# Antibody Fv edits against a Bacteroidota Kazal-like domain-containing protein

Target, a Kazal-like domain-containing protein from Bacteroidota: MKTIALLFTVATVFLAATSCNKNRPDCFDKKLYRQHKNDLCTDDCPGVVGCDGKLYCNECYATRQGIHVK

Starting Fv, each chain numbered sequentially: VH: QVQLVQSGAEVKKPGASVKVSCKAFGYTLTRYVIHWVRQAPGQGLEWVGWIQPKKGLTNYAQKFQGRVTMTRDTSISTAYMELSRLRSDDTAVYYCARILPPENTGFIWGQGTMVTVSS VL: DIQMTQSPSSVSASVGDRVTIACRASESISSYLNWYQQRPGKAPQLLIYAASSLQSGVPSRFSGSGSGTDFTLTINSLQPEDFATYYCQQGDISFGTFGGGTKLEIK

This is the structural model for those sequences.
Amino acid sequence: MKTIALLFTVATVFLAATSCNKNRPDCFDKKLYRQHKNDLCTDDCPGVVGCDGKLYCNECYATRQGIHVK
Amino acid sequence: QVQLVQSGAEVKKPGASVKVSCKAFGYTLTRYVIHWVRQAPGQGLEWVGWIQPKKGLTNYAQKFQGRVTMTRDTSISTAYMELSRLRSDDTAVYYCARILPPENTGFIWGQGTMVTVSS
Amino acid sequence: DIQMTQSPSSVSASVGDRVTIACRASESISSYLNWYQQRPGKAPQLLIYAASSLQSGVPSRFSGSGSGTDFTLTINSLQPEDFATYYCQQGDISFGTFGGGTKLEIK
Repeated sequence: MKTIALLFTVATVFLAATSCNKNRPDCFDKKLYRQHKNDLCTDDCPGVVGCDGKLYCNECYATRQGIHVK
Repeated sequence: QVQLVQSGAEVKKPGASVKVSCKAFGYTLTRYVIHWVRQAPGQGLEWVGWIQPKKGLTNYAQKFQGRVTMTRDTSISTAYMELSRLRSDDTAVYYCARILPPENTGFIWGQGTMVTVSS
Repeated sequence: DIQMTQSPSSVSASVGDRVTIACRASESISSYLNWYQQRPGKAPQLLIYAASSLQSGVPSRFSGSGSGTDFTLTINSLQPEDFATYYCQQGDISFGTFGGGTKLEIK
């Protein structure tokens, strides 16, 4: 919740608080992360590309990190 | 039981192209990303790129962009890497490798294909 | 981009010795680090994944430790078959980032 508000106030949050947010991709979805962070994923690894441009083994691994699959 | 078997050694002249094959045994090719890695004589491991066999999506290391093409033929469970405009410093063993589950567990490797580029 | 630095680049040791190899990542990679052994003329073989987990079939004289940026591979009681080159790898599947390697030679 507050991190989503921080994303909209990134232009106003110019200091050390943004250092934690700077380690996350711009497309990070905190709500998605909170909903899925504890999901169990299957072992198959066909490969999907997240909104951050990174390769994940499958969609479950991407959503578990708060990353939407393109 | 899972095995990647690569095509045989190649000797090429500068300016030519080479296409290396990698046949998958013991699993369905489209279930796992294939990486290609090379190793020049006496040197370390150098990542070339990956291919996602299901859709044929690829990602190449910047050094190889424009010279490498990765493809696959799922009907024969085979991945390919083609490197064009060969130079002497492309002489290396080329490996295909598959992701080990779960995510971030590393690779299992093919036996390697020696490509020698000499005038 | 994450860079992986191994040290030393080579080491000479005798059968029975304890050997330690270091790997440093340019940024934290948590515990997502793999170690490979490559014998002359052979493809690399996975030894250790997730910094400290032994791959099936790997002798217990191999062990890994570390997290964050600093990692260590240890071989206790070196055997003749351990004469090889060792590589660390950052475990991000988007890129296969490897260290420069450590060549272990028998005195």

None of these binders has been made or assayed; all structures and binding effects are predictions.

## CDR-H1, CDR-H3 and CDR-L3

Round 1 combines heavy-chain Y32->A with light-chain D92->L. The tyrosine lies against target D44 and C45, while the aspartate grazes target K54. The pair is predicted to strongly disfavor complex formation, so the starting design remains the parent. No reliable bound model emerges. Losing the aromatic surface is a plausible cause, although neither edit is isolated.

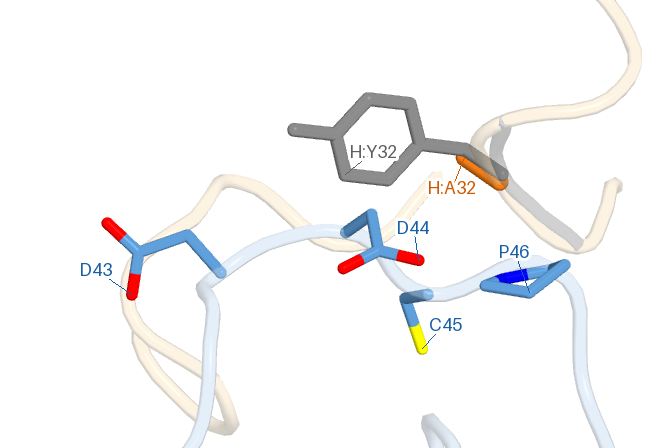
Heavy-chain Y32->A beside target D43, D44, C45 and P46, with the old side chain gray, the new one orange and target residues blue. In every panel, a dashed line is a polar contact in that particular model; the text follows the consensus of the predictions, so the two can differ.

Round 2 pairs heavy-chain Y32->H, at the same contact, with light-chain S94->M, replacing a serine that hydrogen-bonds to the target L55 backbone. Set against the parent, the variant is a weaker predicted binder. Its placement is uncertain, but histidine's smaller ring or the missing serine hydroxyl could be responsible.

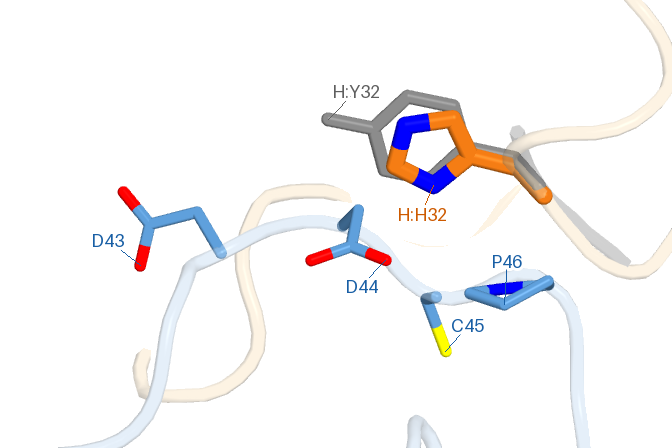
Heavy-chain Y32->H beside target D43, D44, C45 and P46.

Round 3 makes heavy-chain E103->W and light-chain S94->Y, whose original residues contact target Y61 and the target L55 backbone, respectively. Should these edits be adopted, the target is expected to be held more weakly. New contacts cannot be assigned reliably; either aromatic group may be too bulky for its site.

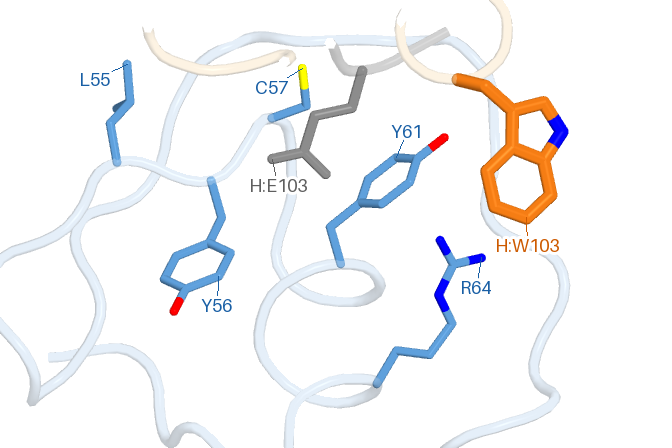
Heavy-chain E103->W with target C57, Y61 and R64.

Round 4 introduces light-chain I93->F alone, where isoleucine rests on target L55, Y56 and C57. The edit is predicted to disfavor complex formation. The model settles on no dependable arrangement, but a compact aliphatic group probably fits this surface better than a broad, rigid ring.

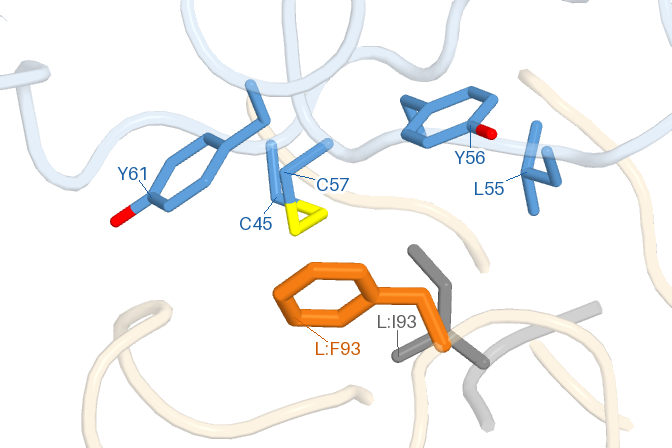
Light-chain I93->F with target L55, Y56 and C57.

Round 5 tries light-chain D92->R, at a residue in marginal contact with target K54. The variant is computed to be a weaker binder than the parent. Its bound geometry is unresolved, although placing a positive charge near a lysine suggests repulsion.

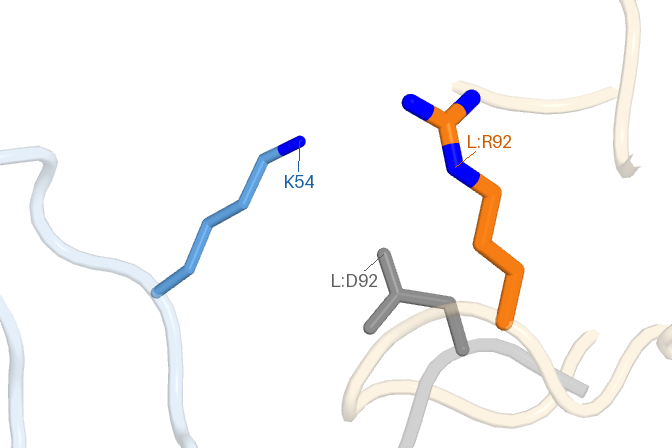
Light-chain D92->R beside target K54.

## CDR-H1, CDR-H2 and the light-chain loops

Round 6 combines heavy-chain V33->P and Q52->N. The valine forms a backbone hydrogen bond with target C45 and touches target L55; the glutamine lies against target G47 and hydrogen-bonds to its backbone. With both edits, the target is predicted to be held far more weakly. There is no trustworthy pose to inspect. Proline lacks a backbone amide hydrogen and asparagine has a shorter reach, so either bond could fail.

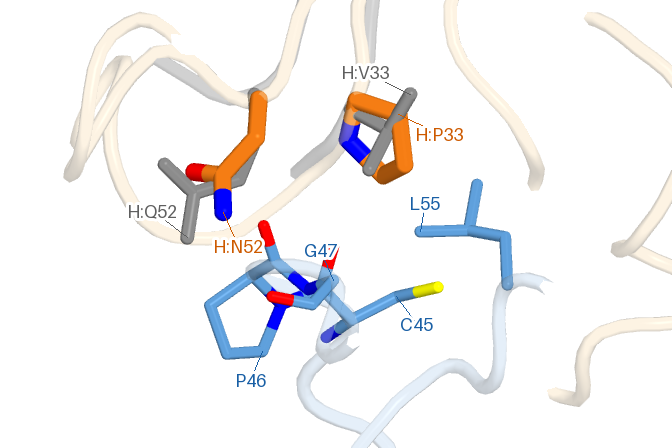
Heavy-chain V33->P and Q52->N with target C45, P46, G47 and L55.

Round 7 makes light-chain Y32->T, at a CDR-L1 position with no persistent target contact. The edit is predicted to favor complex formation, and the variant becomes the parent. Threonine has no persistent contact either, but light-chain D92 gains a salt bridge with target K54. The benefit appears indirect, perhaps because the smaller side chain lets these charges approach.

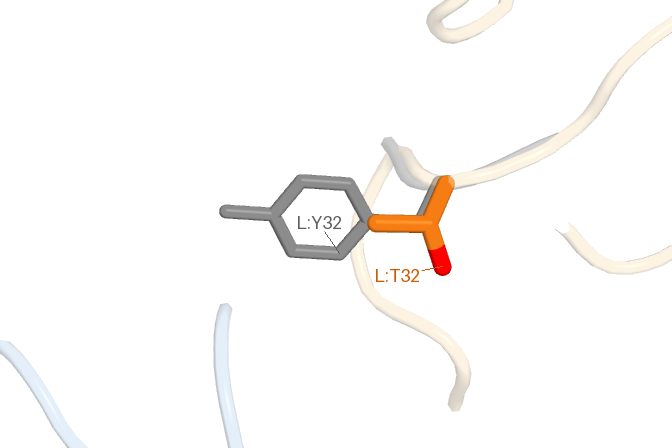
Light-chain Y32->T, with no target residue near enough to be drawn.

Round 8 pairs heavy-chain P53->M with light-chain D92->Y. The proline only brushes target P46, whereas the aspartate now pairs with target K54. Set against the parent, this variant is a much weaker predicted binder. It cannot be placed with confidence. Tyrosine cannot keep the salt bridge, which offers an explanation, though the methionine may also contribute.

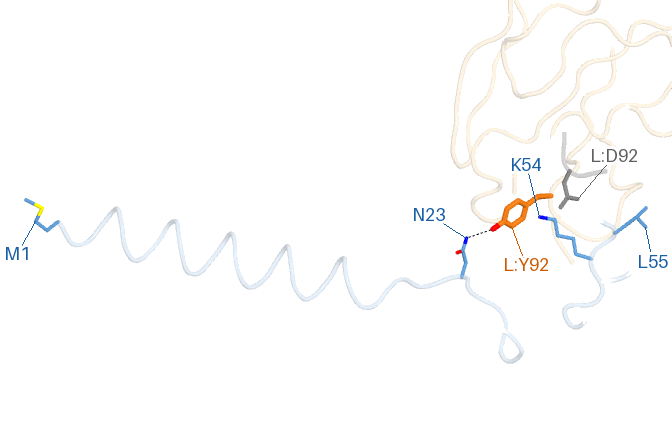
Light-chain D92->Y with target M1, N23, K54 and L55.

Round 9 introduces light-chain I93->W and F95->L. The isoleucine covers target L55, Y56 and C57, and the phenylalanine has no consistent target partner. Together the edits are computed to strongly disfavor complex formation. No reliable pose results. Poor accommodation of a ring at position 93 would agree with round 4, but the effect of F95->L cannot be separated.

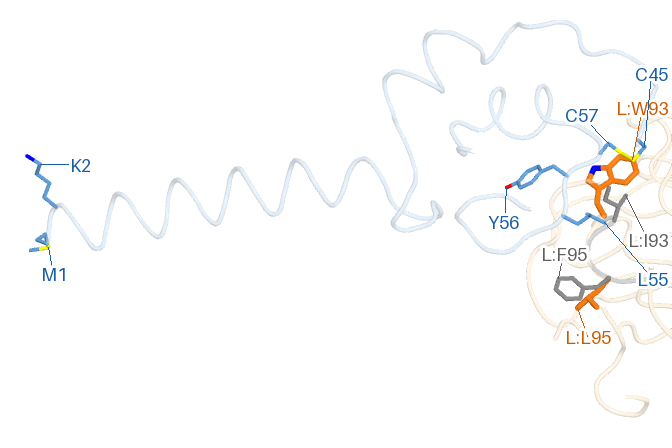
Light-chain I93->W and F95->L with target C45, L55, Y56 and C57.

Round 10 makes heavy-chain R31->K and P53->I. In this parent, the arginine forms a salt bridge with target D43 and a backbone hydrogen bond with target C45, while the proline skims target P46. With these edits, the target is expected to be held more tightly, and both are carried forward. The Fv shifts: K31 keeps the backbone bond without the salt bridge, and I53 makes no lasting target contact. These contacts do not explain the gain, and neither edit can be credited alone.

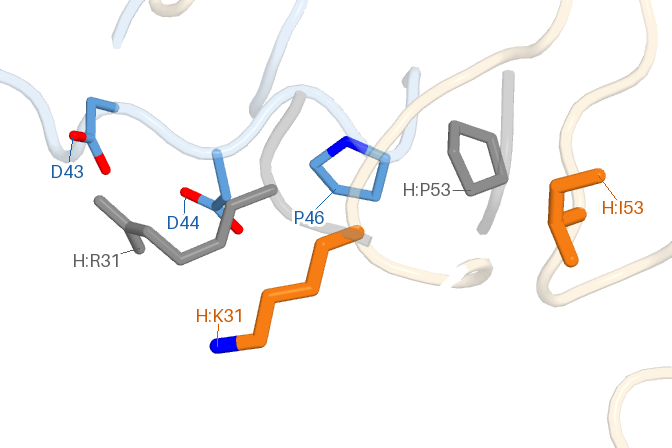
Heavy-chain R31->K and P53->I with target D43, D44 and P46.

Round 11 tries light-chain I93->Y, again replacing the isoleucine over target L55, Y56 and C57. The variant is modelled as a far weaker binder than the parent. Tyrosine retains target Y56 and C57 but loses L55, and light-chain S94 loses its hydrogen bond to that residue's backbone. Taken with the phenylalanine and tryptophan variants, this suggests that aromatic bulk keeps CDR-L3 from seating against the target strand.

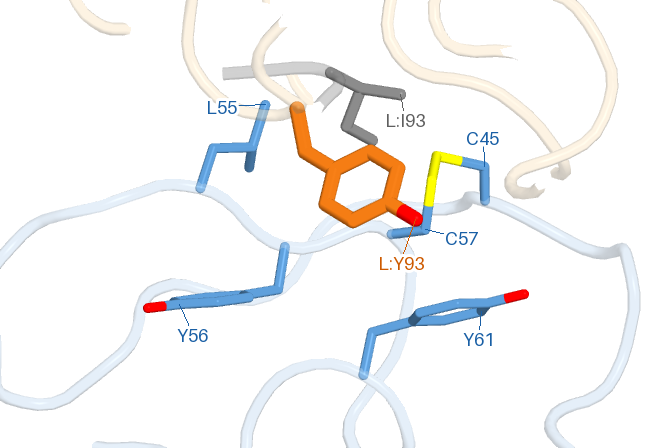
Light-chain I93->Y with target L55, Y56 and C57.

## CDR-H1 and CDR-H3 along the target D43–G47 loop

Round 12 combines heavy-chain V33->L and P101->S. The valine bonds to the target C45 backbone and touches target L55; the proline rests on target D43. The pair is predicted to favor complex formation and enters the parent. In a shifted pose, L33 keeps the backbone bond and now lies against target P46 and G47, while S101 scarcely reaches target D43. Heavy-chain E103 gains a hydrogen bond to target Y61 and light-chain I93 gains contact with target C45, although light-chain S94 loses its bond to target L55. Leucine's longer reach, serine's greater backbone freedom, or both may allow this reseating.

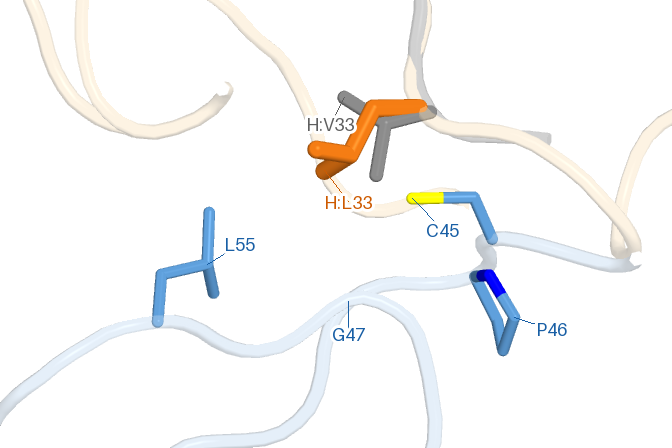
Heavy-chain V33->L with target C45, P46, G47 and L55.

Round 13 makes heavy-chain K31->L, where lysine lies against target D44 and shares a backbone hydrogen bond with target C45. The variant is a roughly equivalent predicted binder, so the parent keeps lysine. Leucine preserves both interactions despite a shift in pose, suggesting that a positive charge is dispensable here, even beside acidic target residues.

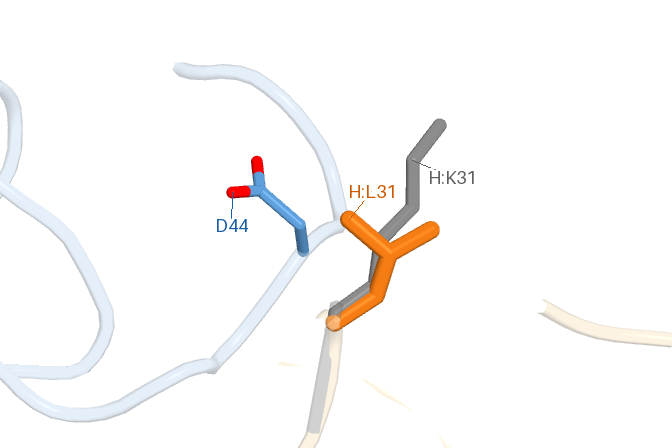
Heavy-chain K31->L beside target D44.

Round 14 pairs heavy-chain L33->M with heavy-chain N59->S. The leucine contacts target C45, P46 and G47, and the asparagine has no stable target contact. Should these edits be adopted, the target is expected to be held about equally tightly; the parent is retained. Methionine keeps leucine's contacts and adds target L55, while S59 remains unengaged. Position 33 seems to accept either hydrophobic side chain, with no evident net benefit from the extra contact.

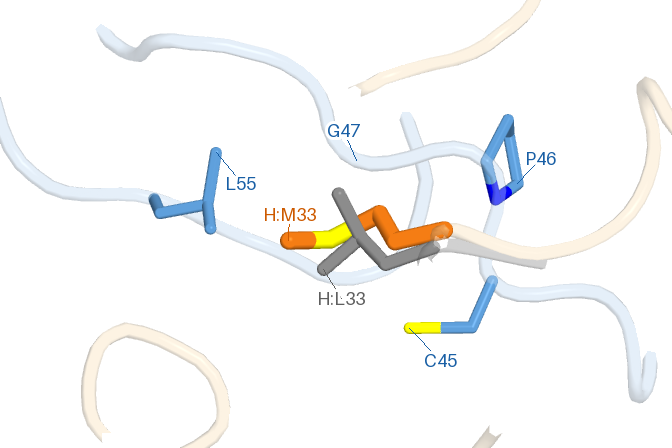
Heavy-chain L33->M with target C45, P46, G47 and L55.

Round 15 introduces heavy-chain Y32->W and P102->I. The tyrosine now hydrogen-bonds to the target D43 backbone besides covering target D44 and C45, and the proline sits against target D43, C57 and Y61. The edits are predicted to disfavor complex formation. As the pose shifts, W32 touches target D43 through C45 but lacks the hydrogen bond. I102 keeps proline's contacts, adding target D44 and a backbone hydrogen bond to target D43, while heavy-chain E103 loses its bond to target Y61. The lost polar interactions may outweigh the additions.

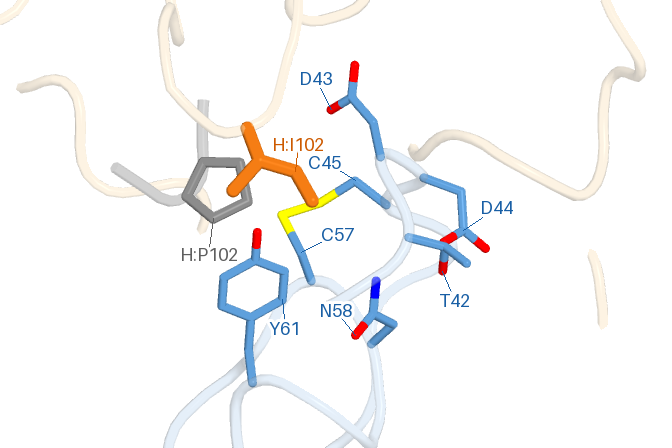
Heavy-chain P102->I with target D43, D44, C57 and Y61.

Round 16 makes heavy-chain Y32->M and P102->N, replacing the same tyrosine on target D43 through C45 and the same proline on target D43, C57 and Y61. Set against the parent, the variant is a far weaker predicted binder. The Fv moves, leaving M32 in only glancing contact with target C45 and P46, and N102 on target C57 and Y61. Heavy-chain S101 now meets target D43, but heavy-chain L33 loses target P46 and G47. Removing the aromatic ring, the rigid proline, or both probably disrupts the fit along this loop.

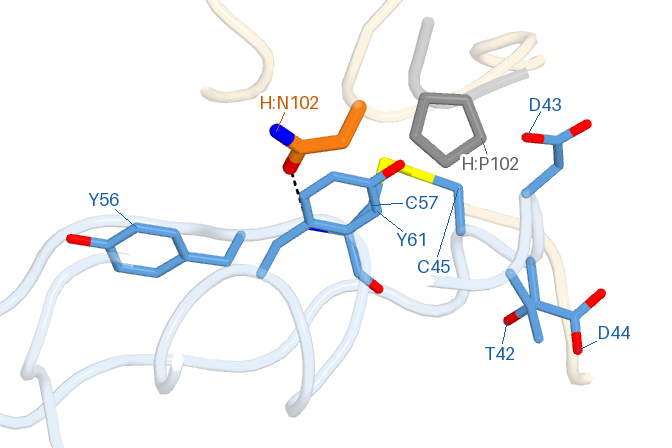
Heavy-chain P102->N with target D43, C45, C57 and Y61.

## The interface as a whole

The best design is the round 12 variant: VH: QVQLVQSGAEVKKPGASVKVSCKAFGYTLTKYLIHWVRQAPGQGLEWVGWIQIKKGLTNYAQKFQGRVTMTRDTSISTAYMELSRLRSDDTAVYYCARILSPENTGFIWGQGTMVTVSS VL: DIQMTQSPSSVSASVGDRVTIACRASESISSTLNWYQQRPGKAPQLLIYAASSLQSGVPSRFSGSGSGTDFTLTINSLQPEDFATYYCQQGDISFGTFGGGTKLEIK

It carries light-chain Y32->T and heavy-chain R31->K, V33->L, P53->I and P101->S. It is predicted to bind far better than the starting Fv, with moderate confidence in the modelled interface.

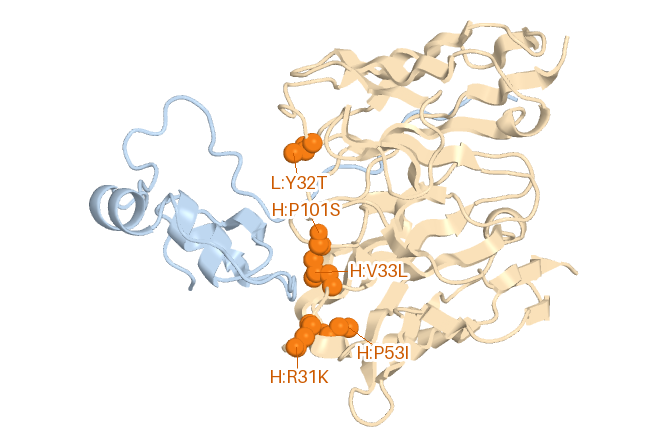
The final complex, with the target pale blue, the binder pale orange and side chains that differ from the start as orange spheres.

The predictions favor a heavy chain that follows the backbone of the target D43–G47 loop. Heavy-chain positions 31 and 33 form backbone hydrogen bonds with target C45; lysine or leucine serves at 31, and leucine or methionine at 33. Heavy-chain Y32 supplies a ring and a hydrogen bond, and every variant replacing it fares worse, though always alongside another edit. Heavy-chain Q52 bonds to target G47, while heavy-chain I99 and W50, neither of them varied, cover target C45 and L55.

Around target C57, the favored design keeps heavy-chain P102 and an acidic heavy-chain E103, which engages target Y61 and R64. On the light chain, the predictions favor aliphatic I93, acidic D92 near target K54, and threonine over tyrosine at position 32. They argue most clearly against aromatic residues at light-chain 93 and against arginine at light-chain 92. Paired edits also caution against proline at heavy-chain 33, a shorter side chain at heavy-chain 52, replacing heavy-chain P102, and added bulk at heavy-chain 103 or light-chain 94.